The target was ferrous iron transport protein A from Myxococcia: MTVRLVDCRKGDRVRIVRLDAGHGASLQLIHLGLDVGHTVEVLQRSPLHGPVLVSHDGTEVAIGHGLAEKILVEKE

The starting design was a nanobody, numbered here sequentially along its chain: EVQLVESGGGLVQAGGSLRLSCVASGIDISKYLMAWYRQPPGNERDWVATIFKTTLHYADSVKGRFTVSRDNAKNTLYLQMNSLEPEDTATYYCWDSKSDIWGQGTLVTVSS

Here is the predicted structure of the unmutated complex.
């Protein structure tokens, strides 16, 4: 089942399957070291319009709410 | 048990500055994502700023005017608010990502 990264819960391990993003948002994903096919663990989701904290490859990354809304993932 | 206590709110004229404090106990704020939120009168609570390690994030409405920081020795989170506008009038809350709890809030009123 495909869901948005912003809708994941703490502890979820998810794989990035698609980015519903405009031009600038794709660049932001790449600068964070992330790409389609990568697996991340959701460490915390800030409520309301706050960022999502994930772990990828042992690195903790904060993803702004706007970008996280456009990242589509599947639970593993 | 985690506790968060906000302070530093008050009445200030537009263009003025305030610094809010959030004193934490029961949690090492240097290890977790910490954030400021605000709730304008009659409106929903909304995100203002986040600090995690050296990473800082700000809502667009406050970029360039607000600075989030912390003092690890005092286990205290700060929000420096400059160039305040009447639209910044709200109750400001500290939030901690580990326990997902809120402080009691501190009221900021910005008069024109």
């Amino acid at each position: 089942m495909t869901v948005r990264l912003v809708d994941c819960r703490k502890g979820d391990r998810v794989r990035i399957v698609r980015l519903d993003a405009g031009h600038g948002a794709s660049l932001q994903l790449i600068h964070l070291g992330l790409d389609v096919g990568h697996t991340v663990e959701v460490l915390q989701r800030s409520p309301l319009h706050g960022p999502v904290l994930v772990s990828h490859d042992g690195t903790e990354v904060a993803i702004g709410h706007g970008l996280a809304e456009k990242i589509l993932v599947e639970k593993e | 048990e985690v506790q968060l206590v906000e302070s530093g709110g008050g009445l200030v004229q537009a263009g003025g500055s305030l610094r809010l404090s959030c004193v934490a106990s029961g949690i090492d704020i240097s290890k977790y994502l910490m954030a400021w939120y605000r709730q304008p009168p009659g409106n929903e609570r909304d995100w203002v700023a986040t600090i995690f390690k050296t990473t800082l994030h700000y809502a667009d409405s406050v970029k360039g005017r607000f600075t989030v920081s912390r003092d690890n020795a005092k286990n205290t989170l700060y929000l420096q608010m400059n160039s305040l506008e009447p639209e910044d009038t709200a109750t400001y809350y500290c939030w901690d990502s580990k326990s997902d709890i809120w402080g009691q809030g501190t009221l900021v009123t910005v008069s024109s």

All structures and effects on binding below were computed, so they are best taken as plausible estimates rather than measurements.

## Mutant 1: S97N

The edit S97N, in CDR3, was predicted to leave binding about the same. The binder's Ser97 had rested against the target's Gln44, and Asn97 kept that contact while adding a hydrogen bond to it. An exposed polar group can bond with water just as well, which may explain why the new bond brought no clear gain. The starting design remained the parent sequence.

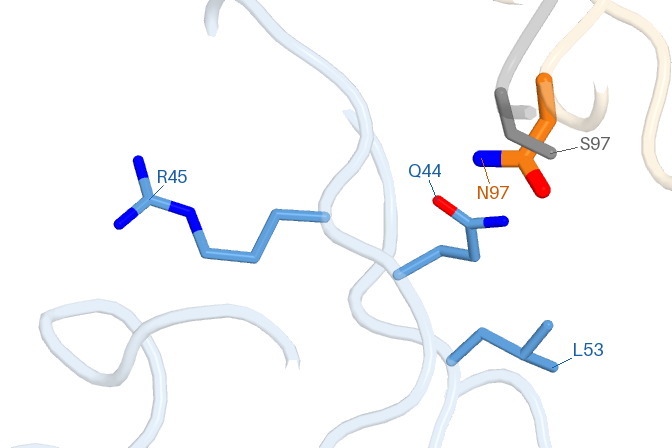
S97N near the target's Gln44, Arg45 and Leu53, with the old side chain in gray, the new one in orange and target residues in blue. Here and below, any dashes link polar atoms that lie close in one sampled model; the text counts only contacts that most of the models share.

## Mutant 2: H57F

H57F, in CDR2, was predicted to boost binding greatly. The binder's His57 had leaned only on the target's Ala62, whereas Phe57 spread across Pro51, Ala62, Ile63 and Gly64. This patch is largely nonpolar, so a hydrophobic ring probably suited it better than the smaller, polar imidazole.

Elsewhere, the binder's Leu33 gained a backbone hydrogen bond to the target's Gln44 and a contact with Leu53, while the binder's Arg45 let go of the target's Leu48. This mutant became the parent sequence.

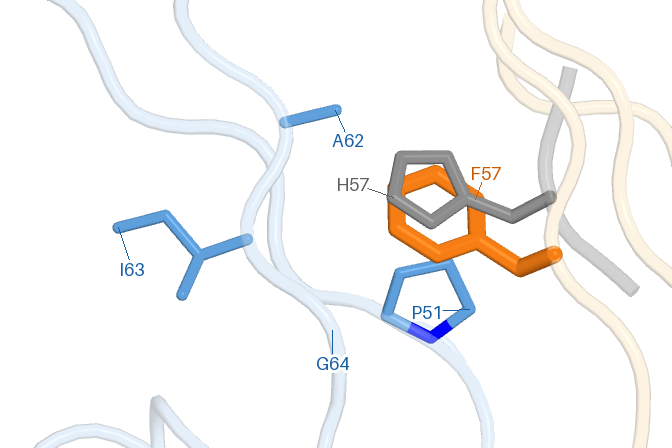
H57F with the target's Pro51, Ala62, Ile63 and Gly64.

## Mutant 3: T50L

Binding was predicted to diminish sharply with T50L, in CDR2. Both Thr50 and Leu50 touched the target's Pro51, so the larger side chain found no new partner. Meanwhile, the binder's Asp46 and Trp47 lost hold of the target's His49, and its Leu33 lost the backbone bond to Gln44. Leucine may have been too bulky to let the surrounding surfaces meet as before. Thr50 was kept.

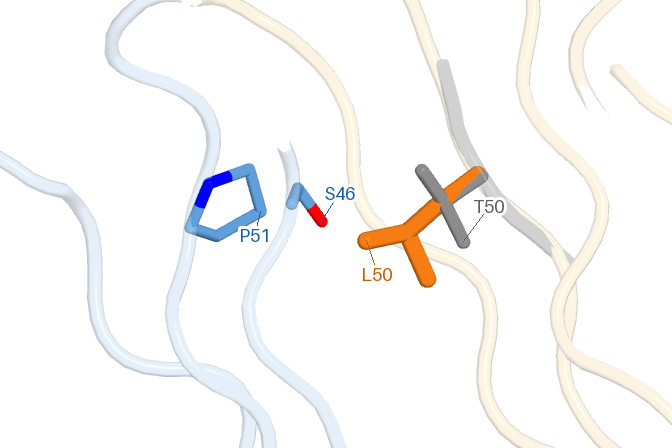
T50L beside the target's Ser46 and Pro51, with the old binder laid onto the new pose.

## Mutant 4: F52L

F52L, also in CDR2, was predicted to impair binding severely. Leu52 reached the same target residues as Phe52, namely Leu53 and Glu60, so the local partners did not explain the result. Farther away, the binder again lost its contacts with the target's His49 and the bond from its Leu33 backbone to Gln44. A broad, flat ring may have supported the pose in a way that a branched chain could not. The parent sequence kept Phe52.

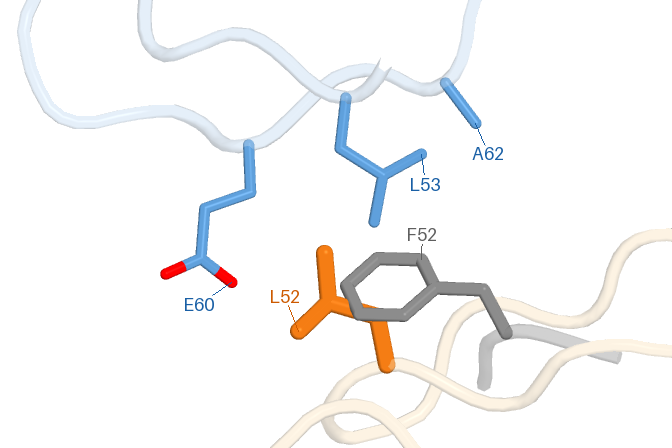
F52L with the target's Leu53, Glu60 and Ala62.

## Mutant 5: F57S

The edit F57S was predicted to diminish binding greatly. Where Phe57 had covered the target's Pro51 and the stretch from Ala62 to Gly64, Ser57 only grazed Pro51 and Ala62. The binder's Trp95 and Trp102 also came away from the target's Ser46 and Pro47, respectively. A new hydrogen bond from the binder's Thr50 to Ser46 apparently could not make up for the lost nonpolar contact. Phe57 stayed.

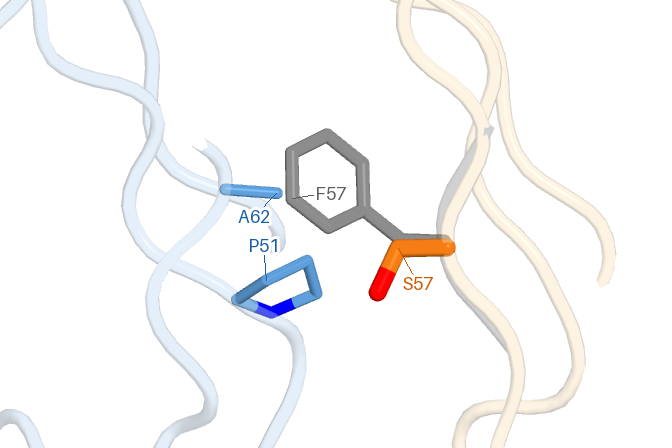
F57S near the target's Pro51 and Ala62, with the old binder superimposed on the new pose.

## Mutant 6: S97T

S97T was predicted to impair binding. In the current parent sequence, Ser97 both touched the target's Gln44 and hydrogen-bonded to it. Thr97 did the same and added a bond to the backbone of the target's Arg45, but the binder's Asp46 lost its bond to the target's His49. That trade may have been unfavorable, although the cause was unclear. As with asparagine, an extra hydrogen bond at this position brought no predicted benefit, and Ser97 was retained.

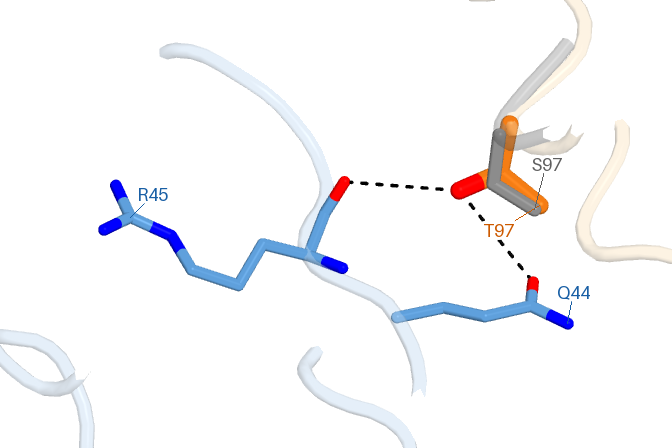
S97T with the target's Gln44 and Arg45.

## Mutant 7: S30N

S30N, in CDR1, was predicted to improve binding. Neither Ser30 nor Asn30 made a steady contact with the target, so the contacts offered no explanation. An effect on the shape of the binder's loop was possible, but only a conjecture. This mutant, carrying H57F and S30N, became the parent sequence.

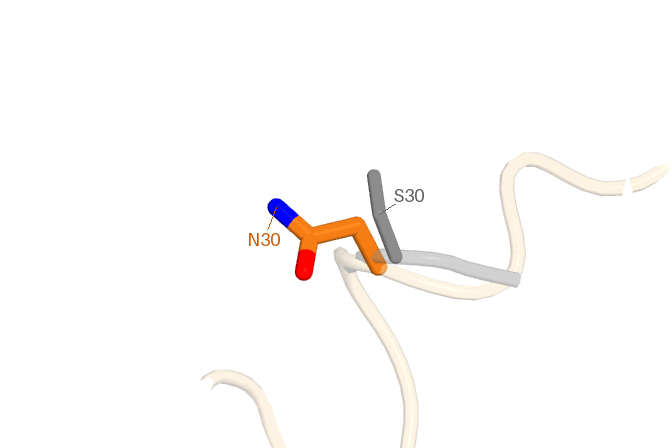
S30N, with no target residue close enough to be drawn.

## Mutant 8: F52R

With F52R, binding was predicted to diminish steeply. Arg52 still touched the target's Leu53 and replaced the ring's contact with Glu60 by a salt bridge. However, the binder's Phe57 lost the target's Ile63, its Trp95 lost Ser46, and its Leu33 lost the backbone bond to Gln44. The binder's Lys53 already offered Glu60 a positive partner, so another charge probably added little, while a flexible chain made a poor substitute for the ring. The edit was dropped.

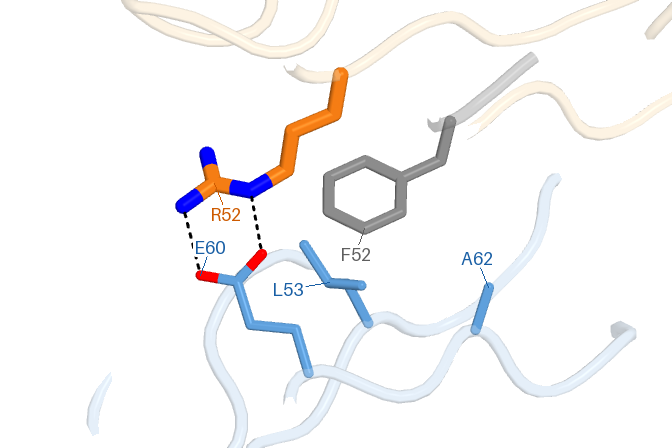
F52R with the target's Leu53, Glu60 and Ala62.

## Mutant 9: F57L

F57L was predicted to impair binding heavily. Leu57 held on to the target's Pro51 and Ala62 but fell short of Ile63 and Gly64, which Phe57 had reached. The binder's Leu33 also lost its contacts with the target's Gln44 and Leu53. Hydrophobicity alone therefore seemed insufficient at position 57, where the length and flat face of the ring probably mattered too. The parent sequence was unchanged.

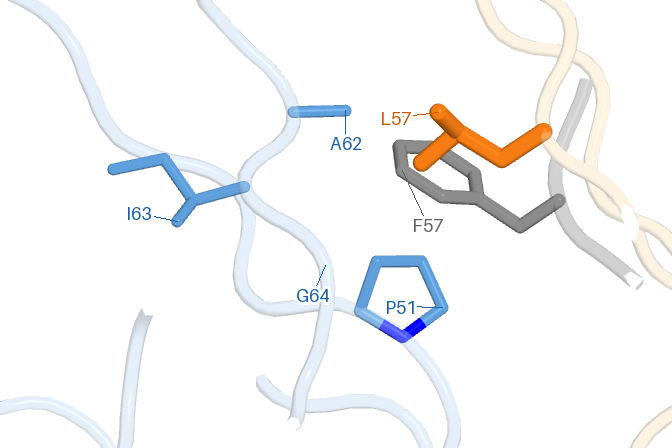
F57L with the target's Pro51, Ala62, Ile63 and Gly64.

## Mutant 10: T55P

The CDR2 edit T55P was predicted to diminish binding substantially. Thr55 had made no lasting contact with the target, and Pro55 merely brushed its Ala62. The binder's Tyr37 and Thr50 gained hydrogen bonds to the target's Ser46, while its Trp102 left Pro47. Proline restricts the backbone and removes an amide hydrogen, so it may have strained the loop that presented the binder's Phe52 and Phe57. Thr55 was kept.

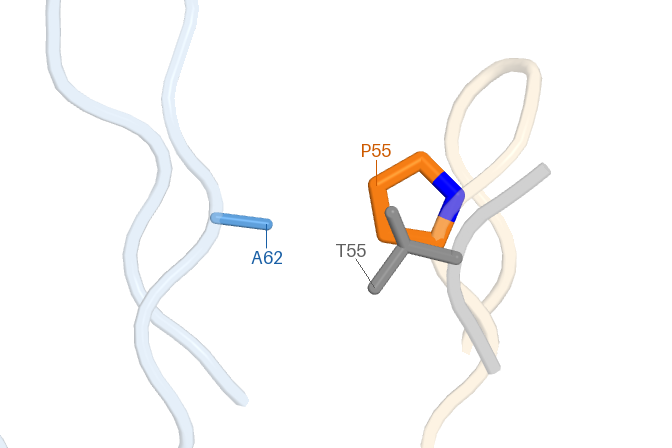
T55P near the target's Ala62.

## Mutant 11: F52G

A large impairment of binding was predicted for F52G. Without a side chain, Gly52 lost the target's Leu53 and hardly reached Glu60, and the binder shifted its pose. Its Phe57 picked up Leu53, but its Tyr37 and Trp47 came away from the target's Leu48 and His49, respectively. This fitted the idea that the ring at position 52 helped to seat the whole binder. Phe52 remained in place.

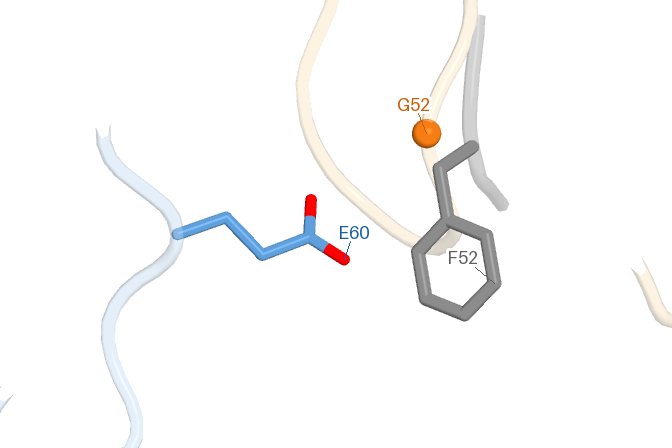
F52G near the target's Glu60, with the old binder overlaid on the new pose.

## Mutant 12: T54S

T54S, in CDR2, was predicted to make little difference to binding. Neither side chain touched the target consistently. The edit removed only a methyl group and preserved a small, polar residue, which probably left the loop much as it was. The parent sequence was carried forward without it.

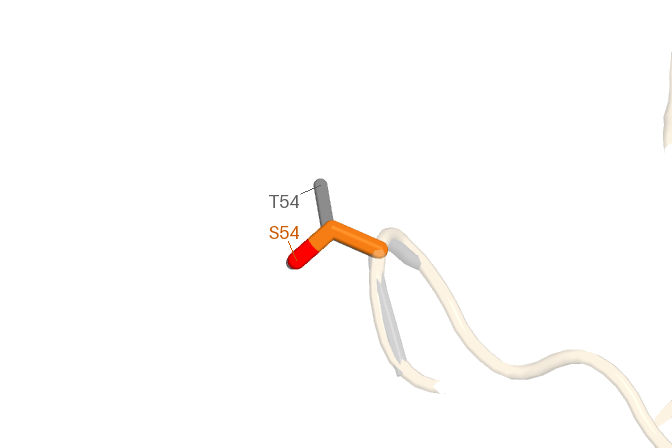
T54S, with no target residue near enough to appear.

## Mutant 13: L33H

Binding was predicted to be greatly impaired by L33H, in CDR1. Leu33 had lain against the target's Gln44 and Leu53, with its backbone hydrogen-bonded to Gln44. His33 touched both and added a hydrogen bond to Ser46, but the backbone bond disappeared. The binder's Trp47, Thr50 and Trp95 also lost the target's His49, Pro51 and Ser46, respectively. A rigid, polar ring probably fitted this spot less well than leucine and disturbed its neighbors. Leu33 stayed.

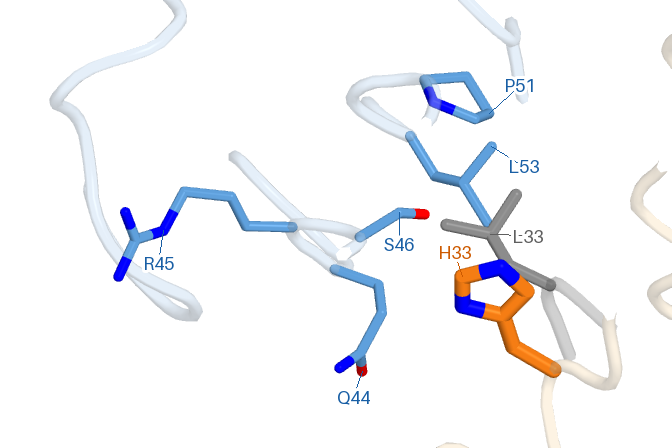
L33H with the target's Gln44, Arg45, Ser46, Pro51 and Leu53.

## Mutant 14: L33W

L33W was predicted to diminish binding by a wide margin. Trp33 reached the target's Pro51, Leu53 and Ala62 but gave up Leu33's hold on Gln44. The binder's Phe52 lost the target's Leu53, and its Ser97 lost the hydrogen bond to Gln44. The large indole may have crowded a space that the other side chains already filled. Together with the histidine mutant, this suggested that position 33 accommodated rings poorly, and the edit was discarded.

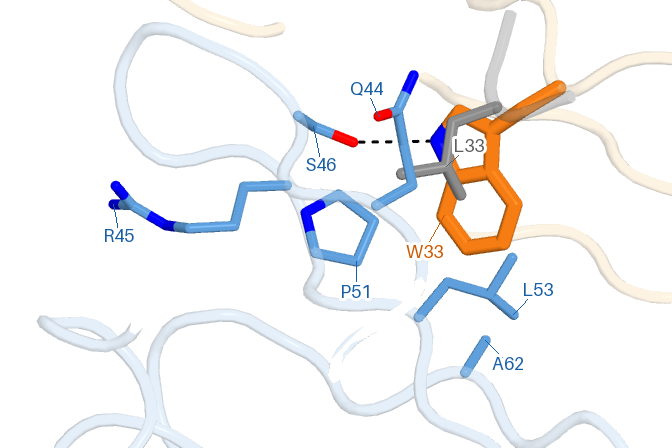
L33W with the target's Gln44, Ser46, Pro51, Leu53 and Ala62.

## Mutant 15: F52L

F52L, now made in the parent sequence containing Asn30, was again predicted to impair binding severely. This time Leu52 touched the target's Leu53 but missed Glu60. The binder's Phe57 lost the target's Ile63, its Trp47 lost His49, and its Leu33 lost the backbone bond to Gln44. The agreement between the two backgrounds strengthened the inference that leucine could not stand in for the ring. Phe52 was retained.

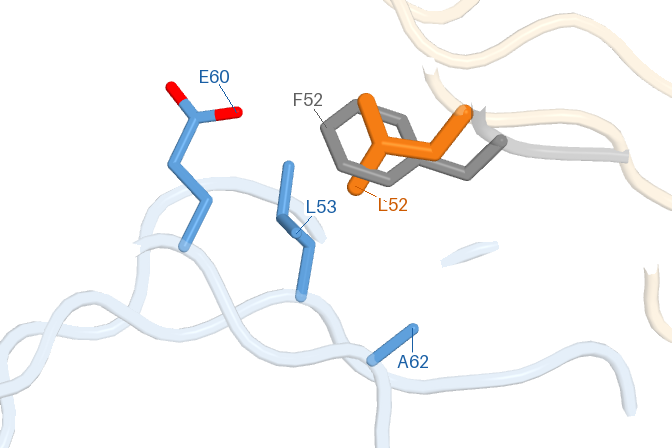
F52L in the Asn30 background, with the target's Leu53, Glu60 and Ala62.

## Mutant 16: F57Y

F57Y was predicted to diminish binding, though less than serine or leucine had at this position. Tyr57 preserved the ring's contacts with the target's Pro51, Ala62, Ile63 and Gly64, and added hydrogen bonds to the backbone of Ala62 and Gly64. The contacts alone did not account for the decline. One possibility was that burying the hydroxyl cost more than its bonds returned. The parent sequence kept Phe57.

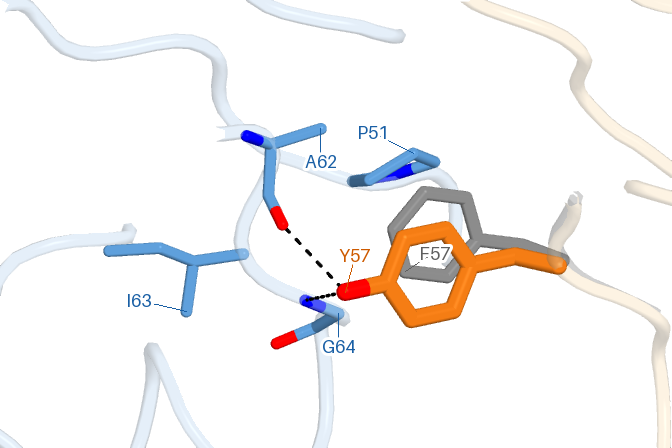
F57Y with the target's Pro51, Ala62, Ile63 and Gly64.

## What the predictions favored

The best design overall carried H57F and S30N. It was predicted to bind far better than the starting design, although confidence in its modelled interface was only moderate.

Its sequence was: EVQLVESGGGLVQAGGSLRLSCVASGIDINKYLMAWYRQPPGNERDWVATIFKTTLFYADSVKGRFTVSRDNAKNTLYLQMNSLEPEDTATYYCWDSKSDIWGQGTLVTVSS

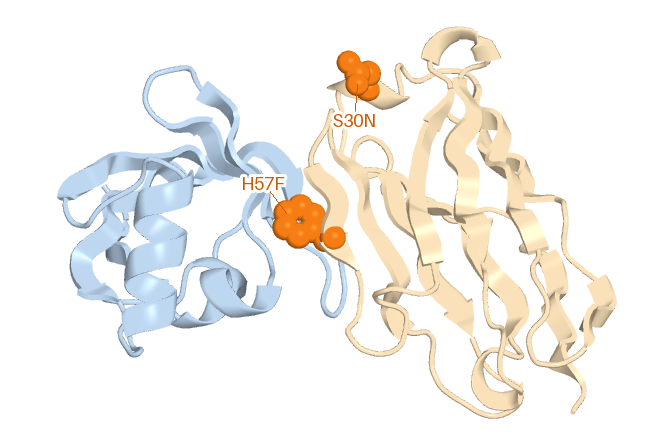
The final complex, with the target in pale blue, the binder in pale orange and the side chains that differ from the start as orange spheres.

The predictions favored phenylalanine at two binder positions: 57, over the target's Pro51 and Ala62 to Gly64, and 52, against its Leu53 and Glu60. They also favored a nonpolar leucine at 33, beside the target's Gln44 and Leu53, a compact threonine at 50, against Pro51, and a small serine at 97, bonded to Gln44. Asparagine was preferred to serine at 30, for no evident reason.

Other binder residues contributed contacts but were never edited. Tyr37, Trp47, Trp95 and Trp102 surrounded the target's loop from Ser46 to Pro51, Lys53 formed a salt bridge with Glu60, and the backbone of Lys31 bonded to Gln44.

The changes to avoid were smaller or more polar side chains at 57, loss of the ring at 52, rings at 33, extra bulk at 50 and proline at 55. Added hydrogen bonds and salt bridges repeatedly failed to improve predicted binding. Above all, the predictions favored well-fitted nonpolar side chains that left the neighboring contacts intact.